A nanobody against archaeal prefoldin subunit alpha

A glutamine projecting from one of the helices of prefoldin subunit alpha lay at the heart of this site, with aromatic, aliphatic and charged residues around it. All structures and binding outcomes here came from computation, and none was measured.

Target sequence: MATNQEQFEVLAAEANYHQRYAQDIQNQMQALNQVEAEMDRTLQALASLKDGKSSMFNIGSGVFVRGELKQVNRLMLNVGANVMVEKDPAGATEFLNEKKKELADARQELLQSMHAISSRLKEIDDEARRILKSERRE

Starting nanobody: QVQLVESGGGLVQPGRSLRLSCAASGYISRSGYMAWYRQAPGKQRELVASIIVGIVINYADSVKGRFTISRDNGKNTVYLQMNSLKPEDTAVYYCNVLPPGYWGQGTQVTVSS

Folding the sequences together gives this model.
Amino acid sequence: MATNQEQFEVLAAEANYHQRYAQDIQNQMQALNQVEAEMDRTLQALASLKDGKSSMFNIGSGVFVRGELKQVNRLMLNVGANVMVEKDPAGATEFLNEKKKELADARQELLQSMHAISSRLKEIDDEARRILKSERRE
Amino acid sequence: QVQLVESGGGLVQPGRSLRLSCAASGYISRSGYMAWYRQAPGKQRELVASIIVGIVINYADSVKGRFTISRDNGKNTVYLQMNSLKPEDTAVYYCNVLPPGYWGQGTQVTVSS
Repeated sequence: MATNQEQFEVLAAEANYHQRYAQDIQNQMQALNQVEAEMDRTLQALASLKDGKSSMFNIGSGVFVRGELKQVNRLMLNVGANVMVEKDPAGATEFLNEKKKELADARQELLQSMHAISSRLKEIDDEARRILKSERRE
Repeated sequence: QVQLVESGGGLVQPGRSLRLSCAASGYISRSGYMAWYRQAPGKQRELVASIIVGIVINYADSVKGRFTISRDNGKNTVYLQMNSLKPEDTAVYYCNVLPPGYWGQGTQVTVSS
């Protein structure tokens, strides 16, 4: 059994590990982007919220009922762990903007992690190439 | 320098529940990614659940509806509530935190008759 074959197997396993880890992080970044987009839509809805506004409410299986909004200055927010807090639209907007700042920070941290993983994969590729070069000396 | 300590593993019968905890000793970014991974013998480590800022949550398809990830906002602790456990859930469960990529030592979960 060649020592170089064992080294390639170790490098391949490490590369596979980092590639899977990077894929997990990329999937989380896509999920993060979707949550941010949902928050942007909610912020737009908060800006146009009015008592008496006609809306369609889905009650399941594609069945909708028409209704009107009431008491739109008394919103209920889930602020985590199913704790519900009453806020007006300005308070809800402030809460969502604070959460968007946290998501932006998280995105930056995930991007830095992806950069580190890419660098590690490059190092693995370089090591594999060095082993191939050393084989010609034997 | 941060250490992650997993706890709550054990041997249980199928259909039972376990709650895993992961406590961090040191600074963890509030914006950080926290996750549970697992590795069964002879298999690759796989993502089980992840949470970002308490609101962006993802689950592996094999655990959806049975497992719940949560984070204590006042503490550097992440939890994994595991209900309706199956023999295929048998693995070492690892806590993971980004940045920079801290891993715990793992806690064994064994689901067997």

Both chains were numbered sequentially, so nanobody positions do not follow an antibody numbering scheme. That glutamine, target Q28, initially met binder Y33, S50 and N58. CDR2 also reached a hydrophobic patch around target L32, while CDR1 faced the acidic D105 and E109, and CDR3 and the framework shared target Y21. Each design added mutations to the working design, the best so far, and was compared with it.

Changing S to N at position 31 and N to K at position 96 was expected to weaken binding greatly. S31 in CDR1 had rested against target D105 and A106, and N96 in CDR3 had hydrogen-bonded to target Y21. The longer side chains may have crowded these spots, but the model found no reliable pose, and the mutations were not kept.

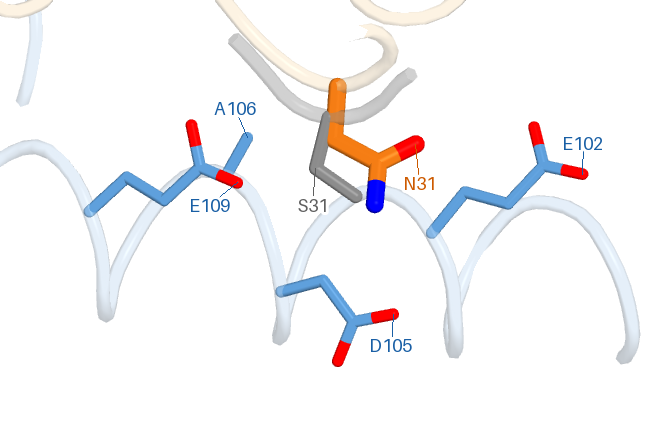
S to N at position 31 near target D105, A106 and E109, with the old side chain gray, the new one orange and target residues blue. These views use one predicted model apiece and draw its polar contacts as dashes; a bond that most other predictions lack is treated as absent in the text.

S to Y at position 29, S to N at position 50 and N to Q at position 58 rendered the binder far less potent in the prediction. S29 had hydrogen-bonded to target E109, and both CDR2 residues had touched target Q28, S50 through a hydrogen bond. Enlarging them may have spoiled that polar fit. The complex could not be placed with confidence, and the design was dropped.

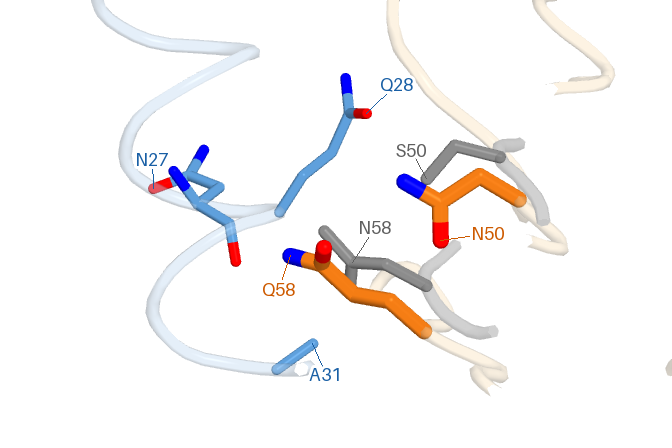
N to Q at position 58 and S to N at position 50, beside target N27, Q28 and A31.

On a quick computed pass, S to L at position 50, I to Y at position 55 and N to V at position 96 seemed to hurt binding badly. Leucine and valine could not supply the side-chain hydrogen bonds to target Q28 and Y21, and tyrosine added bulk where I55 had met target K99 and L103. No dependable pose emerged to separate these possibilities, so the starting nanobody remained the working design.

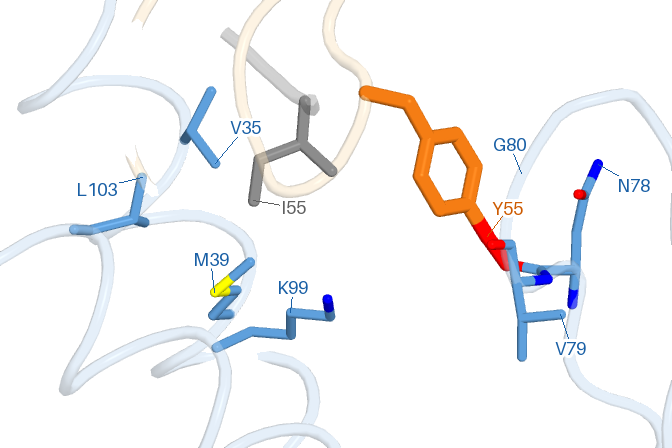
I to Y at position 55 among target V35, M39, K99 and L103.

V to A at position 53, P to V at position 99 and P to L at position 100 were expected to improve binding. In CDR2, V53 had leaned on target E102 and L103, whereas A53 made a backbone hydrogen bond to target K99. In CDR3, V99 lost proline's contact with target E109, but L100 reached target H18, Y21 and A116 from a previously unengaged position. A closer CDR2 approach and new hydrophobic packing could both have helped. All three mutations entered the working design.

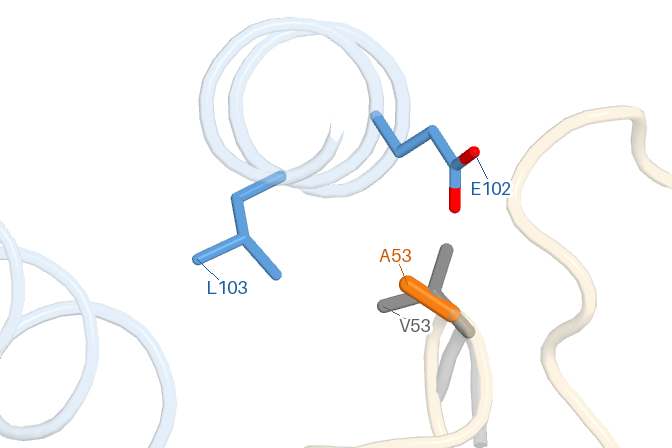
V to A at position 53 next to target E102 and L103.

I to T at position 28 left the binder neither more nor less potent in the model. Neither side chain at this CDR1 position made lasting contact with the target, which probably explained the tolerance. The mutation was set aside.

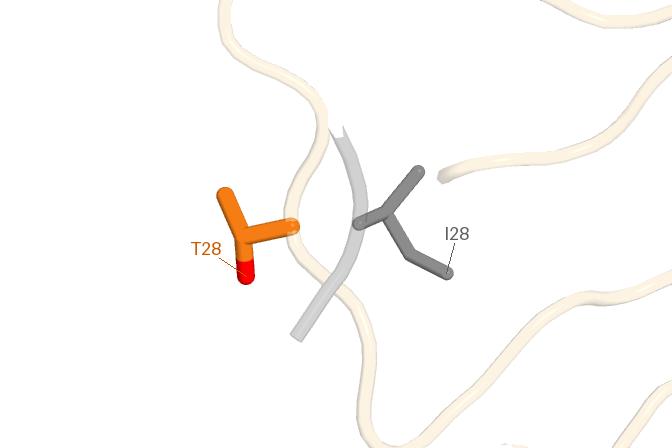
I to T at position 28, with the old binder overlaid on the new pose and no target residue close enough to draw.

A quick look at G to T at position 101 suggested a gain in predicted binding. This CDR3 residue had no stable target contact before or after. Elsewhere, framework Q44 gained a hydrogen bond to the backbone of target A13 and packed against target Y17, while binder Y37 and N96 lost their hydrogen bonds to target D24 and Y21. Threonine may have restrained the loop, though the contacts gave no direct explanation. T101 was carried forward.

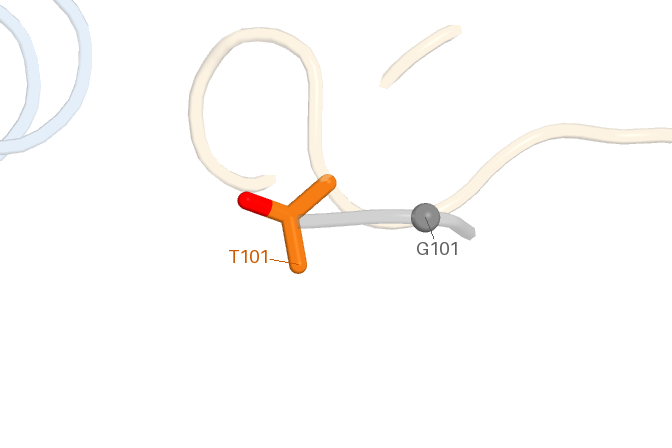
G to T at position 101, with the old binder overlaid on the new pose and no target residue within drawing range.

N to D at position 58 was expected to weaken binding sharply. N58 had lain against target Q28, and with aspartate the pose became uncertain. Because the two side chains are similar in shape, a likely cause was the negative charge introduced near target D24. N58 stayed.

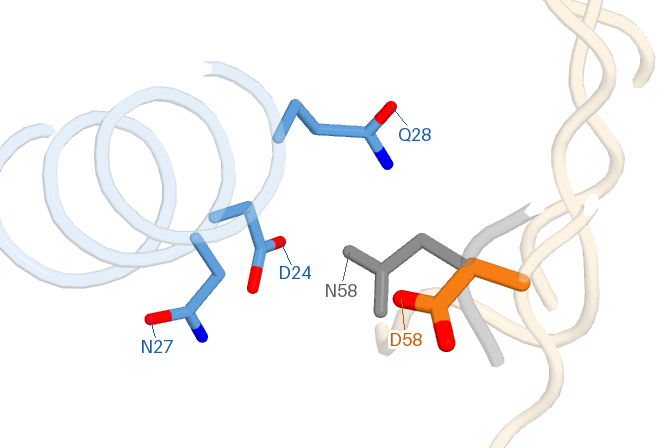
N to D at position 58 near target D24, N27 and Q28.

R to N at position 30, Y to T at position 33 and V to F at position 99 made the binder much less potent, as modelled. N30 lost arginine's contact with target D105, and T33 only grazed target Q28, to which tyrosine had hydrogen-bonded. V99 had by then settled against target E109, L110 and S113, with a backbone hydrogen bond to S113, but F99 retained only E109. Any of these losses could have mattered, and the design was discarded.

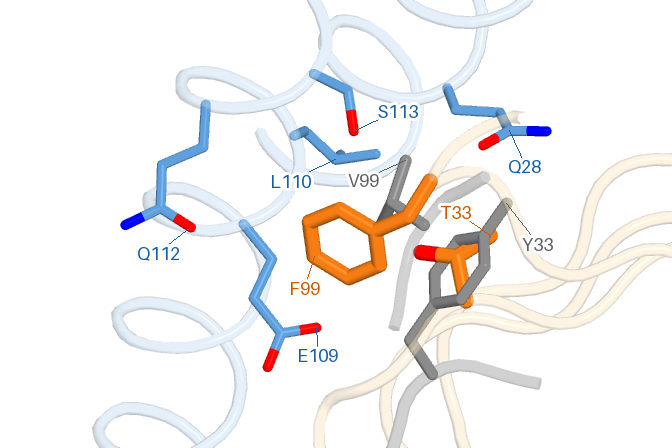
V to F at position 99 and Y to T at position 33, with target Q28, E109, L110 and S113.

At first pass, I to T at position 28 with L to N at position 98 seemed to help predicted binding. T28 again stayed clear of the target. L98 in CDR3 had packed against target E109, which N98 merely brushed, and binder Q44 gained packing on target R20. The earlier neutral result for T28 pointed toward N98, perhaps because a polar residue suited this charged edge, but N98 was never tested alone. Both joined the working design.

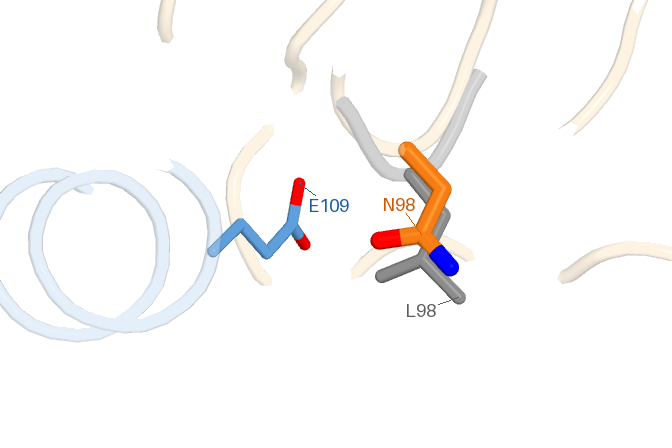
L to N at position 98 beside target E109.

A to V at position 53 was expected to reduce binding. Valine recovered its packing on target L103 but gave up the backbone hydrogen bond to target K99. This isolated reversal suggested that a small side chain, letting the backbone approach, was worth more than added hydrophobic contact. A53 was retained.

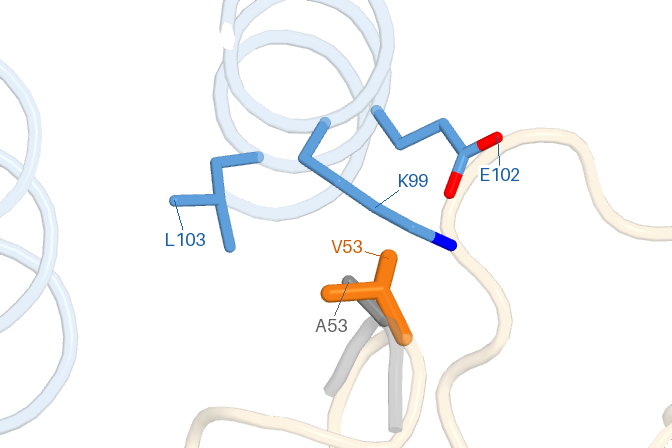
A to V at position 53 with target K99, E102 and L103.

R to K at position 30, V to L at position 56 and L to W at position 100 rendered the binder far less potent by prediction. K30 still touched target D105 but lacked arginine's salt bridge, and L56 lost target V35. W100 extended beyond target Y21 to I25, S113 and I117, while binder Y33, Q44 and L47 all lost packing. The larger residues may have levered the binder out of position, and none of the mutations was kept.

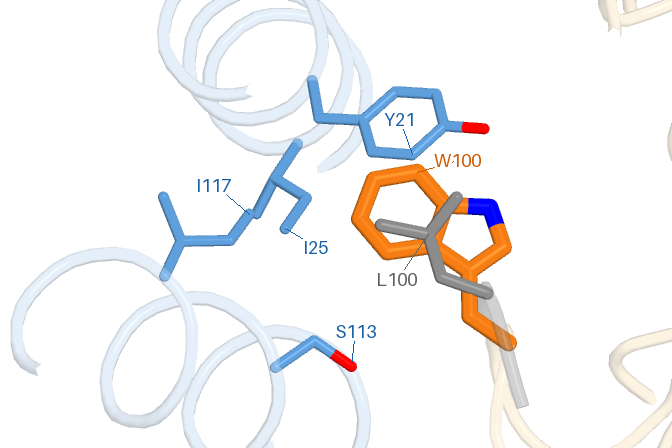
L to W at position 100 against target Y21, I25, S113 and I117.

A quick modelling pass on R to K at position 30, I to W at position 52 and A to W at position 53 indicated much poorer binding. I52 had contacted target A106, and A53 had sat close to target K99 and E102. Adjacent tryptophans probably overfilled this space, and the salt bridge to target D105 was again at risk. No credible pose resulted, and the working design stood.

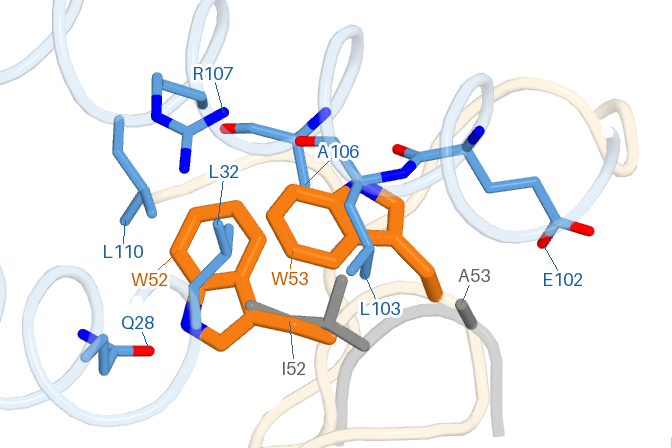
A to W at position 53 and I to W at position 52, overlaid on the earlier pose near target L32, E102, L103 and A106.

I to E at position 52 was expected to weaken binding severely. Isoleucine had rested on target A106, near target L32, L103 and L110. The model could not settle on a pose, plausibly because this nonpolar pocket was a costly place to bury a carboxylate. I52 stayed.

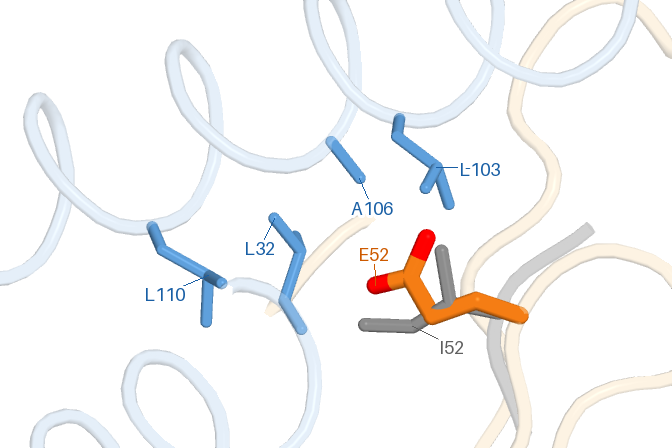
I to E at position 52, overlaid on the earlier pose among target L32, L103, A106 and L110.

A to N at position 53 and N to S at position 98 lowered the binder's computed potency. N53 hydrogen-bonded to target E102 but, like valine, lost the backbone bond to target K99. S98 skimmed target E109 much as asparagine had. Position 53 therefore looked the likelier cause, and neither mutation was adopted.

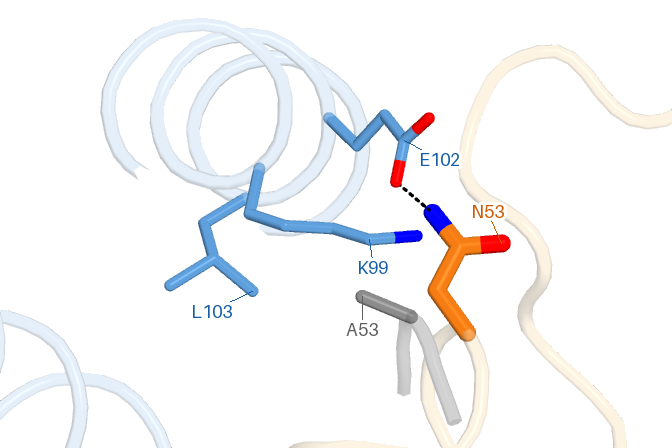
A to N at position 53 near target K99, E102 and L103.

On a quick pass, R to S at position 30, A to V at position 53 and V to P at position 99 seemed very harmful to predicted binding. Serine could not replace the salt bridge to target D105, and V53 had already fared poorly alone. Proline, lacking a backbone NH, may have disturbed the fit of V99 against target I25, L110 and S113. The pose was unresolved, and the design was dropped.

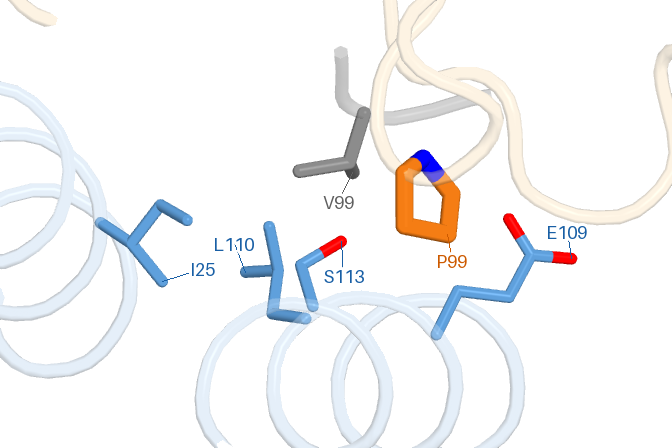
V to P at position 99 with target I25, E109, L110 and S113.

The best design overall carried T28, A53, N98, V99, L100 and T101. It had a confidently modelled interface and was predicted to bind far better than the starting nanobody.

Final nanobody: QVQLVESGGGLVQPGRSLRLSCAASGYTSRSGYMAWYRQAPGKQRELVASIIAGIVINYADSVKGRFTISRDNGKNTVYLQMNSLKPEDTAVYYCNVNVLTYWGQGTQVTVSS

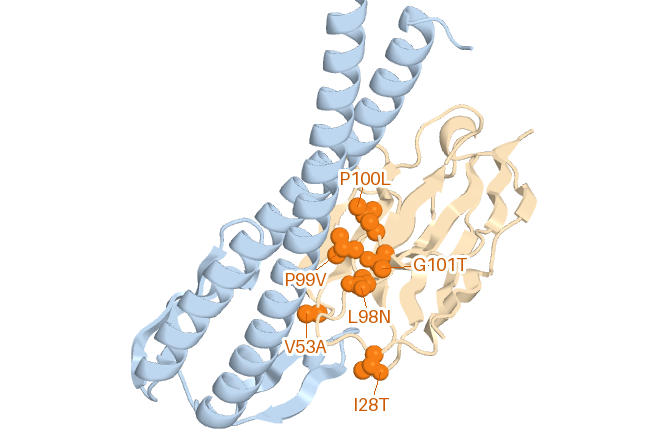
The whole final complex, with the target pale blue, the binder pale orange and side chains that differ from the start shown as orange spheres.

The predictions favored a binder that met target Q28 with hydrogen bonds from Y33 and S50 and with a neutral N58 alongside. They favored aliphatic residues of modest size on the nonpolar patches: I52 at target A106, I55 and V56 around target L32, V35 and M39, V99 at target I25 and L110, and L100 at target Y21. Position 53 did best as alanine, its backbone bonded to target K99. Binder R30 and S31 engaged the acidic target D105 and E109, and framework Q44 held target Y17 and R20. The clearest things to avoid were negative charge at binder positions 52 and 58 and extra bulk at 53. Large aromatics at 52, 55, 99 and 100 and replacements for R30 also accompanied poor predictions, though only ever in combination with other mutations.